Designing a minibinder for a Bifidobacterium tail assembly chaperone

A phenylalanine projects from one helix of the target, a tail assembly chaperone from Bifidobacterium, and several side chains of an 84-residue helical minibinder gather around it. Nearby lies a hydrophobic stretch edged with charged residues. All structures and outcomes here are computed predictions, untested by experiment.

Target sequence: MAEPDYKPVEIQLDDTPDLPDVHLDVLGMKLDLPNLNSAELPLEVVQAVLLIKSKTVLDDTTAFQATSVFLAYFEHERPNFWAKLKTTDRPIAWINATVKAWAEQSGIDPKSVS

Starting binder: DEDEEEDDESIFERIWNFIRARLIFRFLLDDGDLNPKTLKEILEVVEEFSDSVLRFVLSVLRRHSGGSSPDFRRVLRAVERRLQ

Predicted complex (target, then binder):
Amino acid sequence: MAEPDYKPVEIQLDDTPDLPDVHLDVLGMKLDLPNLNSAELPLEVVQAVLLIKSKTVLDDTTAFQATSVFLAYFEHERPNFWAKLKTTDRPIAWINATVKAWAEQSGIDPKSVS
Amino acid sequence: DEDEEEDDESIFERIWNFIRARLIFRFLLDDGDLNPKTLKEILEVVEEFSDSVLRFVLSVLRRHSGGSSPDFRRVLRAVERRLQ
């Protein structure tokens, strides 16, 4: 029996330490969110975070499309919160404050640009 | 040179404003009646946008203006007024 020269490396998932979850109280609701730097988010959310963190110049269309994943995340993964937003006063202010707090508690500085 | 009139917005400031703009479109492009309190907030937020964000918002609104609702047209006129 001939042995091939091909010796693939078997890939297994490591136990990497997770970053701490973010716990917010918004509109009287507890929101438990994965850390924005963690691997536990949907891939499109991870991509949007990495794009924002790269601090490359983004055209408006790309920036607009990247932000859609955050709204889709709440709509699909936190539907009770999304339903509450639709009935509350100032839903735009509430979602903006929520995403800012999520970023800050994840260790992302939304104000820092050099 | 006159090139330096506009403030540089931070990338995070633009991201926060585009989250707000995305939500505005989500509400305006739904086929249900818009809550009057939500319309009031939308009009207030439009007044807070920078000119660069408003120009992007205007381009999106104009592409979707066919068959638009009265609330949609009210927001469109507010954006146009802000850019004059």

The binder's first helix runs past that phenylalanine, target F64, and makes most of the contacts. Its second helix meets the target around I92, and its third reaches F64. Each round makes one or two swaps in the parent sequence, meaning the best binder so far, and is judged against it.

Binder I15, in the first helix, touches target I52, A63 and T67, while binder F56, in the third, rests on target D60, T61 and F64. Is I15→Y with F56→R an upgrade or a downgrade?

Result: A predicted downgrade, so the parent sequence stays. Y15 adds target L51 and L58 to the old contacts, while R56 keeps only F64. Lost aromatic packing or an oversized tyrosine could be responsible, but this round cannot separate them.

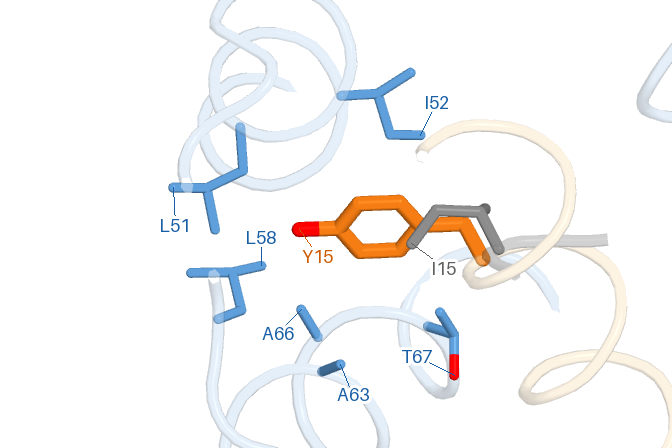
I15→Y near target L51, I52, L58, A63 and T67, with the old side chain gray, the new one orange and target residues blue. In every panel, a dashed line is a polar contact in that particular model; the text goes by what most predictions agree on, which may be fewer bonds.

Binder F56 lays its ring against target D60, T61 and F64. Would ordering F56→Q alone give a better binder?

Result: No, it is predicted to be far worse and is dropped. The complex cannot be modelled with confidence. A flexible, polar amide is probably a poor substitute for a ring beside target F64.

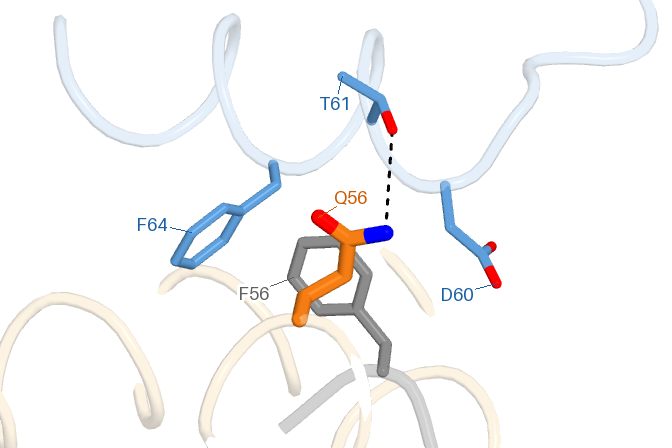
F56→Q beside target D60, T61 and F64.

Binder E41, in the second helix, touches target R90 and I92 and hydrogen-bonds to the backbone of target I92 and A93. If the E41→Y variant were built, would it beat the parent sequence?

Result: Probably not; it is expected to fall far short and is set aside. No reliable binding arrangement emerges. A carboxylate suits the exposed backbone NH groups at the start of a helix, and bulky tyrosine probably cannot cap them in the same way.

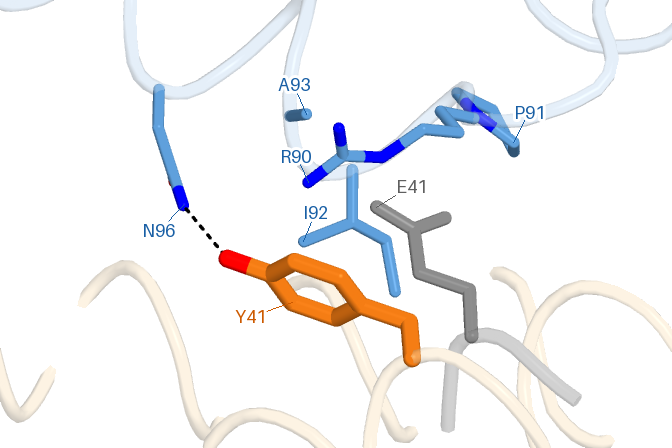
E41→Y near target R90, P91, I92 and A93.

Binder F18, in the first helix, sits against target D60, A63 and F64, and binder K37, in the second, forms a salt bridge with target D89. What is the verdict on F18→N with K37→L?

Result: Unfavourable, with much weaker predicted binding, so neither is kept. The binder's placement becomes uncertain. The pair removes both an aromatic surface and a complementary charge, and either loss could matter.

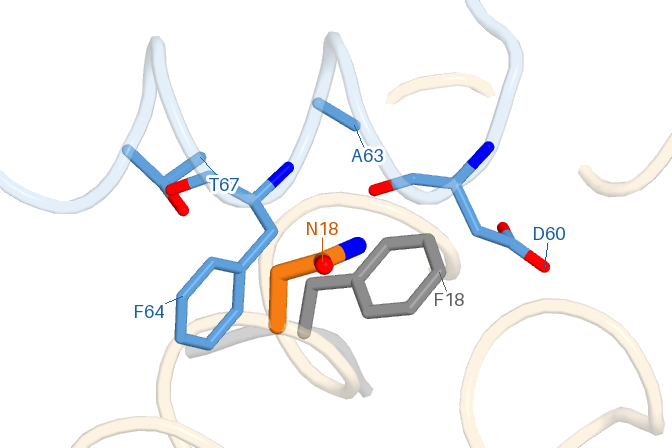
F18→N among target D60, A63, F64 and T67.

Binder L23, in the first helix, nestles among target L71, W82, I92 and I95. Is L23→K a favourable change?

Result: No, it is computed to be strongly unfavourable and is discarded. There is no dependable model of the new contacts, but burying a charge among these hydrophobic residues is likely to be costly.

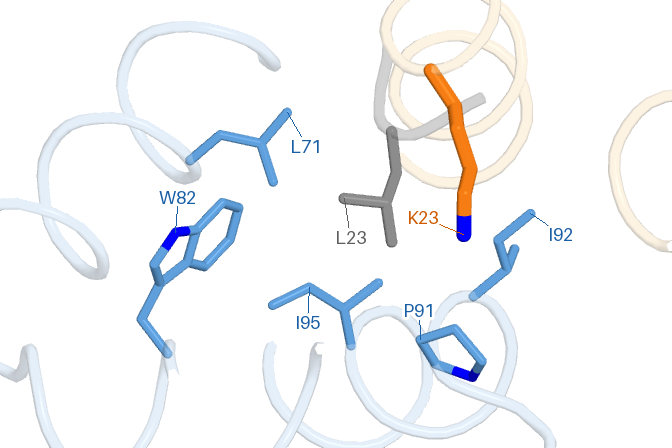
L23→K among target L71, W82, I92 and I95.

Next door, binder R22 lies along target F64, S68 and L71. Is there any binding benefit from R22→V?

Result: No predicted benefit or harm, and the parent sequence stands. V22 keeps those partners and adds target T67, while some packing elsewhere is lost, including binder I24 against target I92. This position apparently does not require arginine's charge or length.

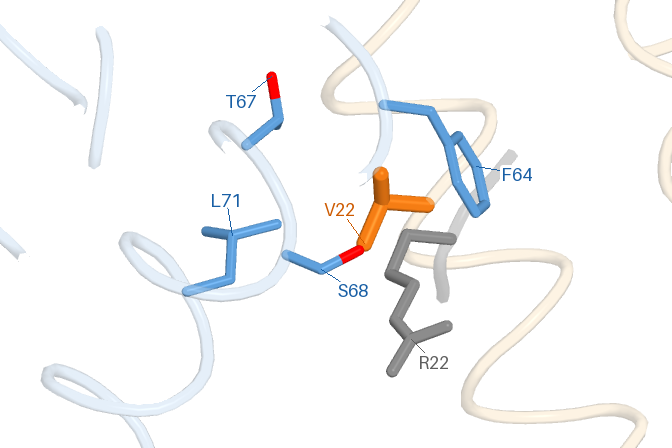
R22→V beside target F64, T67, S68 and L71.

Binder F18 covers target D60, A63 and F64. Is F18→G by itself an upgrade or a downgrade?

Result: A large predicted downgrade, so F18 stays. No trustworthy complex emerges. Glycine removes the ring and tends to destabilize helices, and both effects may contribute. Losing this ring could also account for the earlier F18→N with K37→L result.

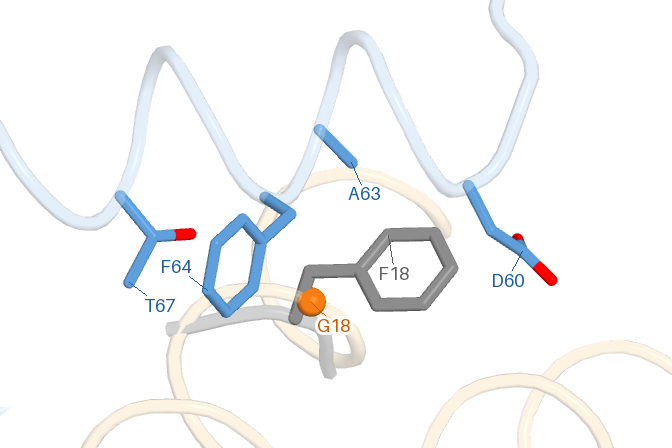
F18→G facing target D60, A63, F64 and T67.

Binder F27, late in the first helix, leans on target P91. Would ordering F27→L give a better binder?

Result: Yes, a far better one by prediction, and it becomes the parent sequence. L27 only grazes target P91 and I92. Elsewhere, binder W16 reaches target A103, binder R22 hydrogen-bonds to the backbone of target F64, and binder L23 trades target L71 for P91. Binder K37 loses its packing against target D89. The smaller side chain may let the helix settle better, though its own contacts do not explain so large a gain.

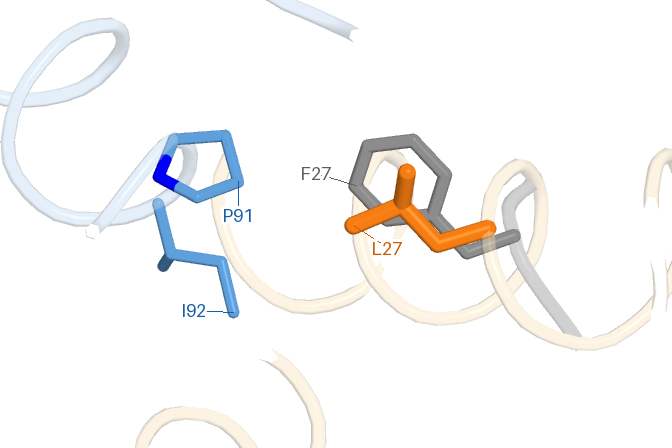
F27→L next to target P91 and I92.

Binder R26, in the first helix, forms a salt bridge with target E75 and touches target W82, while binder D31, in a loop, has no steady partner. If built, would R26→L with D31→W beat the parent sequence?

Result: Probably not; it is expected to fall far short, and both swaps are dropped. L26 touches target L71 and W82, and W31 meets target W82, L85 and K86. The salt bridge disappears, as does the hydrogen bond from binder R22 to target F64. Those losses or an awkward fit for tryptophan might outweigh the added packing.

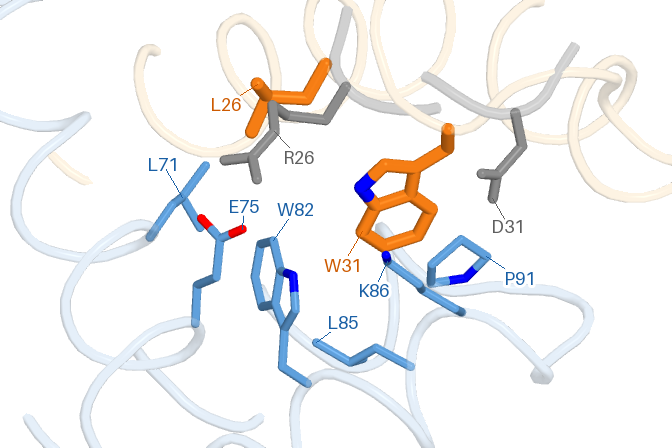
R26→L and D31→W near target L71, E75, W82, L85 and K86.

Binder L23 now contacts target W82, P91, I92 and I95. What is the verdict on L23→M?

Result: Favourable: predicted binding improves, and the swap joins F27→L in the parent sequence. M23 gives up target P91 but adds L71 and L85, and binder L27 settles against target P91 and I92. Methionine is long and flexible like lysine but uncharged, which probably lets it fill this hydrophobic pocket.

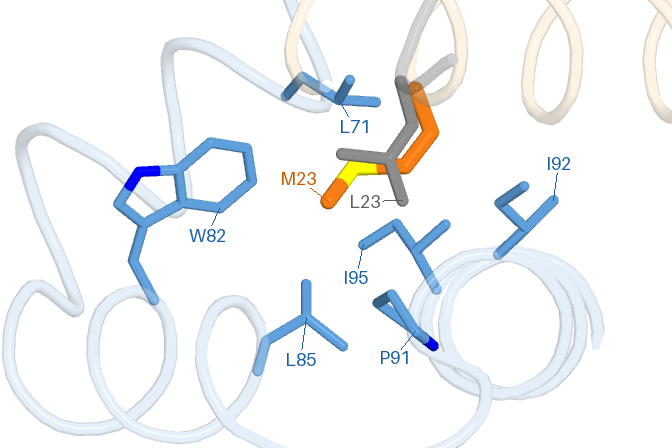
L23→M among target L71, W82, L85, I92 and I95.

Binder F12, early in the first helix, currently touches target I52 and I108. Is F12→M a favourable change?

Result: It is modelled as neither favourable nor harmful, so the parent sequence is unchanged. M12 retains only target I52, suggesting that the ring is dispensable here.

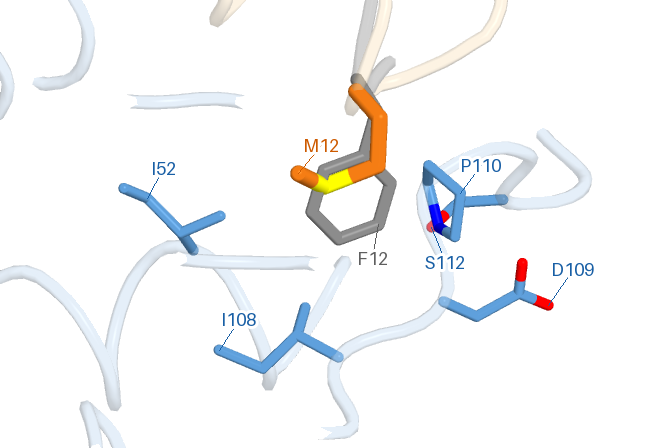
F12→M near target I52, I108 and D109.

Binder F12 still touches target I52 and I108, while binder R22 lies along target F64, S68 and L71 and hydrogen-bonds to the F64 backbone. Is there any binding benefit from F12→M with R22→N?

Result: Yes, a predicted benefit, and both enter the parent sequence. M12 touches target I52 and D109. N22 leaves target L71, keeps the backbone bond and adds hydrogen bonds to target T67 and S68. Binder R26 also gains hydrogen bonds to target S68 and contact with L71. Since F12→M alone is neutral, the short amide's fit to these hydroxyl groups probably drives the gain, although the swaps may cooperate.

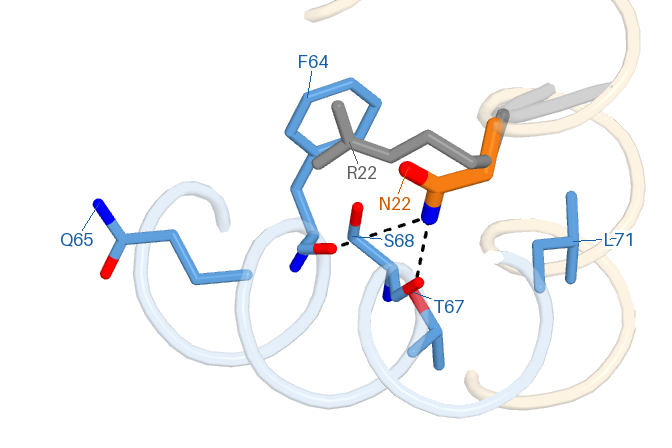
R22→N beside target F64, T67, S68 and L71.

Binder R26 now hydrogen-bonds to target S68, pairs with target E75 and touches target L71 and W82. Is R26→F an upgrade or a downgrade?

Result: Neither; the prediction is a sideways move, and R26 stays. F26 keeps only target L71 and W82, and binder N22 loses its hydrogen bond to target S68. Aromatic packing may offset the polar losses. Losing the salt bridge therefore seems insufficient to explain the earlier R26→L with D31→W result.

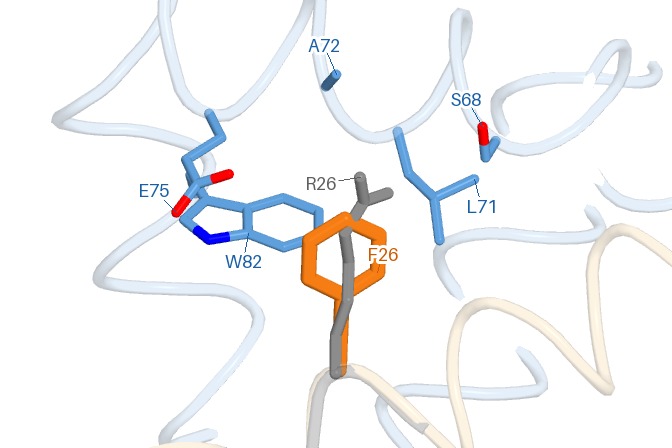
R26→F near target S68, L71, E75 and W82.

Binder E9, near the start of the first helix, rests against target K111. Would ordering E9→A give a better binder?

Result: No, an equivalent one is expected, and the swap is not kept. A9 has no steady partner, while binder M12 picks up target P110. The glutamate's peripheral contact probably contributes little.

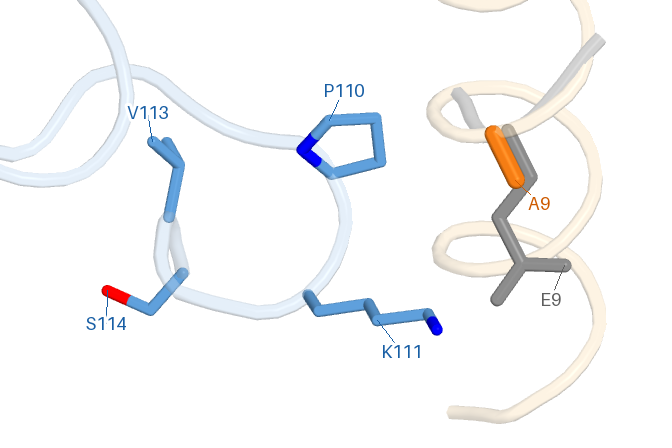
E9→A near target P110, K111 and V113.

Its neighbour, binder D8, forms a salt bridge with target K55. If built, would the D8→G variant beat the parent sequence?

Result: Probably not; they are predicted to be even, so D8 remains. G8 makes no lasting target contact, and binder W16 gains target P110. A salt bridge at the rim competes with water, which may explain why its loss costs so little.

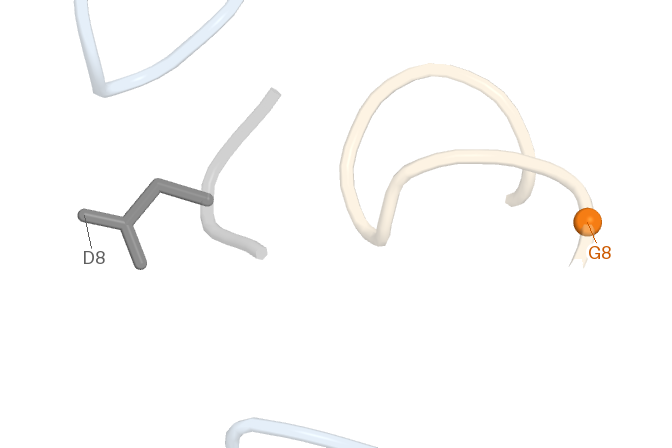
D8→G with the old binder laid onto the new pose and no target residue close enough to draw.

Binder I11, in the first helix, touches target K55. What is the verdict on I11→K?

Result: Neutral, with predicted binding about the same, so the parent sequence holds. K11 hydrogen-bonds to the backbone of target I52, S54 and T56 and lies against target I52 and L58. These bonds may only repay the cost of stripping water from lysine.

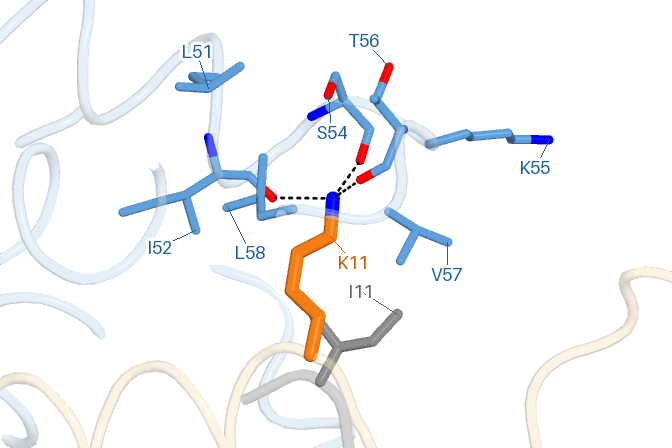
I11→K among target I52, S54, K55, T56 and L58.

Binder E9 still sits against target K111. Is E9→Q a favourable change?

Result: It is computed to be neutral and is not adopted. Q9 keeps the contact without the charge. As with alanine, this suggests that the position needs no acidic group.

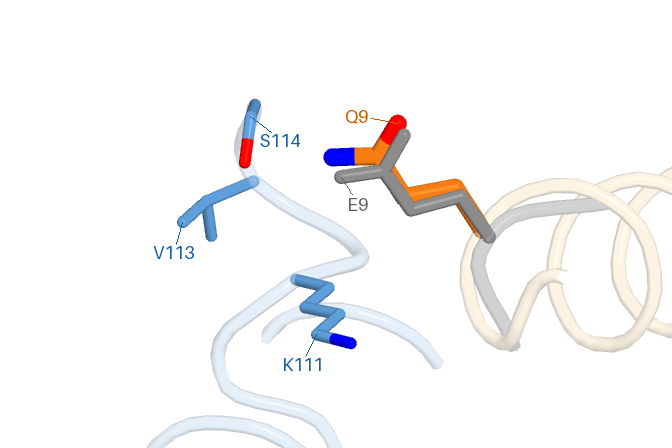
E9→Q beside target K111, V113 and S114.

The best design overall carries F12→M, R22→N, L23→M and F27→L. Its interface is modelled with confidence, and it is predicted to bind far better than the starting binder.

Final binder: DEDEEEDDESIMERIWNFIRANMIFRLLLDDGDLNPKTLKEILEVVEEFSDSVLRFVLSVLRRHSGGSSPDFRRVLRAVERRLQ

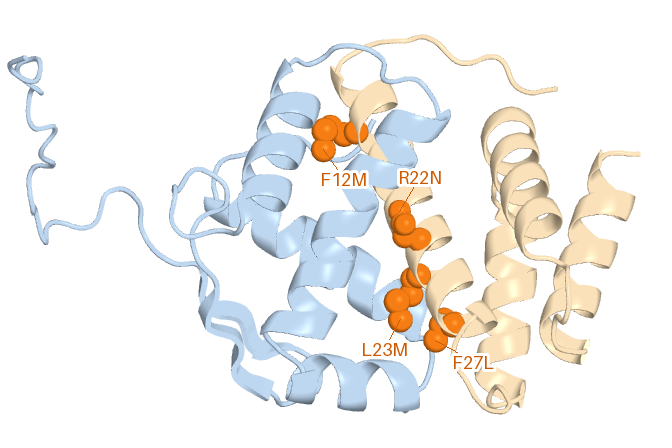
The whole final complex, with the target pale blue, the binder pale orange and side chains that differ from the start as orange spheres.

The predictions favour a binder with aromatic rings at positions 18 and 56 around target F64, and a glutamate at 41 to meet the backbone of target I92 and A93. They prefer flexible, hydrophobic methionine at binder position 23, in the pocket beside target W82, and leucine over phenylalanine at binder position 27. Asparagine at binder position 22, tried only alongside M12, appears to suit target T67 and S68.

Binder positions 8, 9, 11, 12 and 26 tolerate the single swaps tried, with no predicted gain. The changes to avoid are removing either ring beside target F64, putting a charge at binder position 23, replacing binder E41 with a bulky aromatic, and combining R26→L with D31→W, which adds hydrophobic contact yet sharply weakens predicted binding.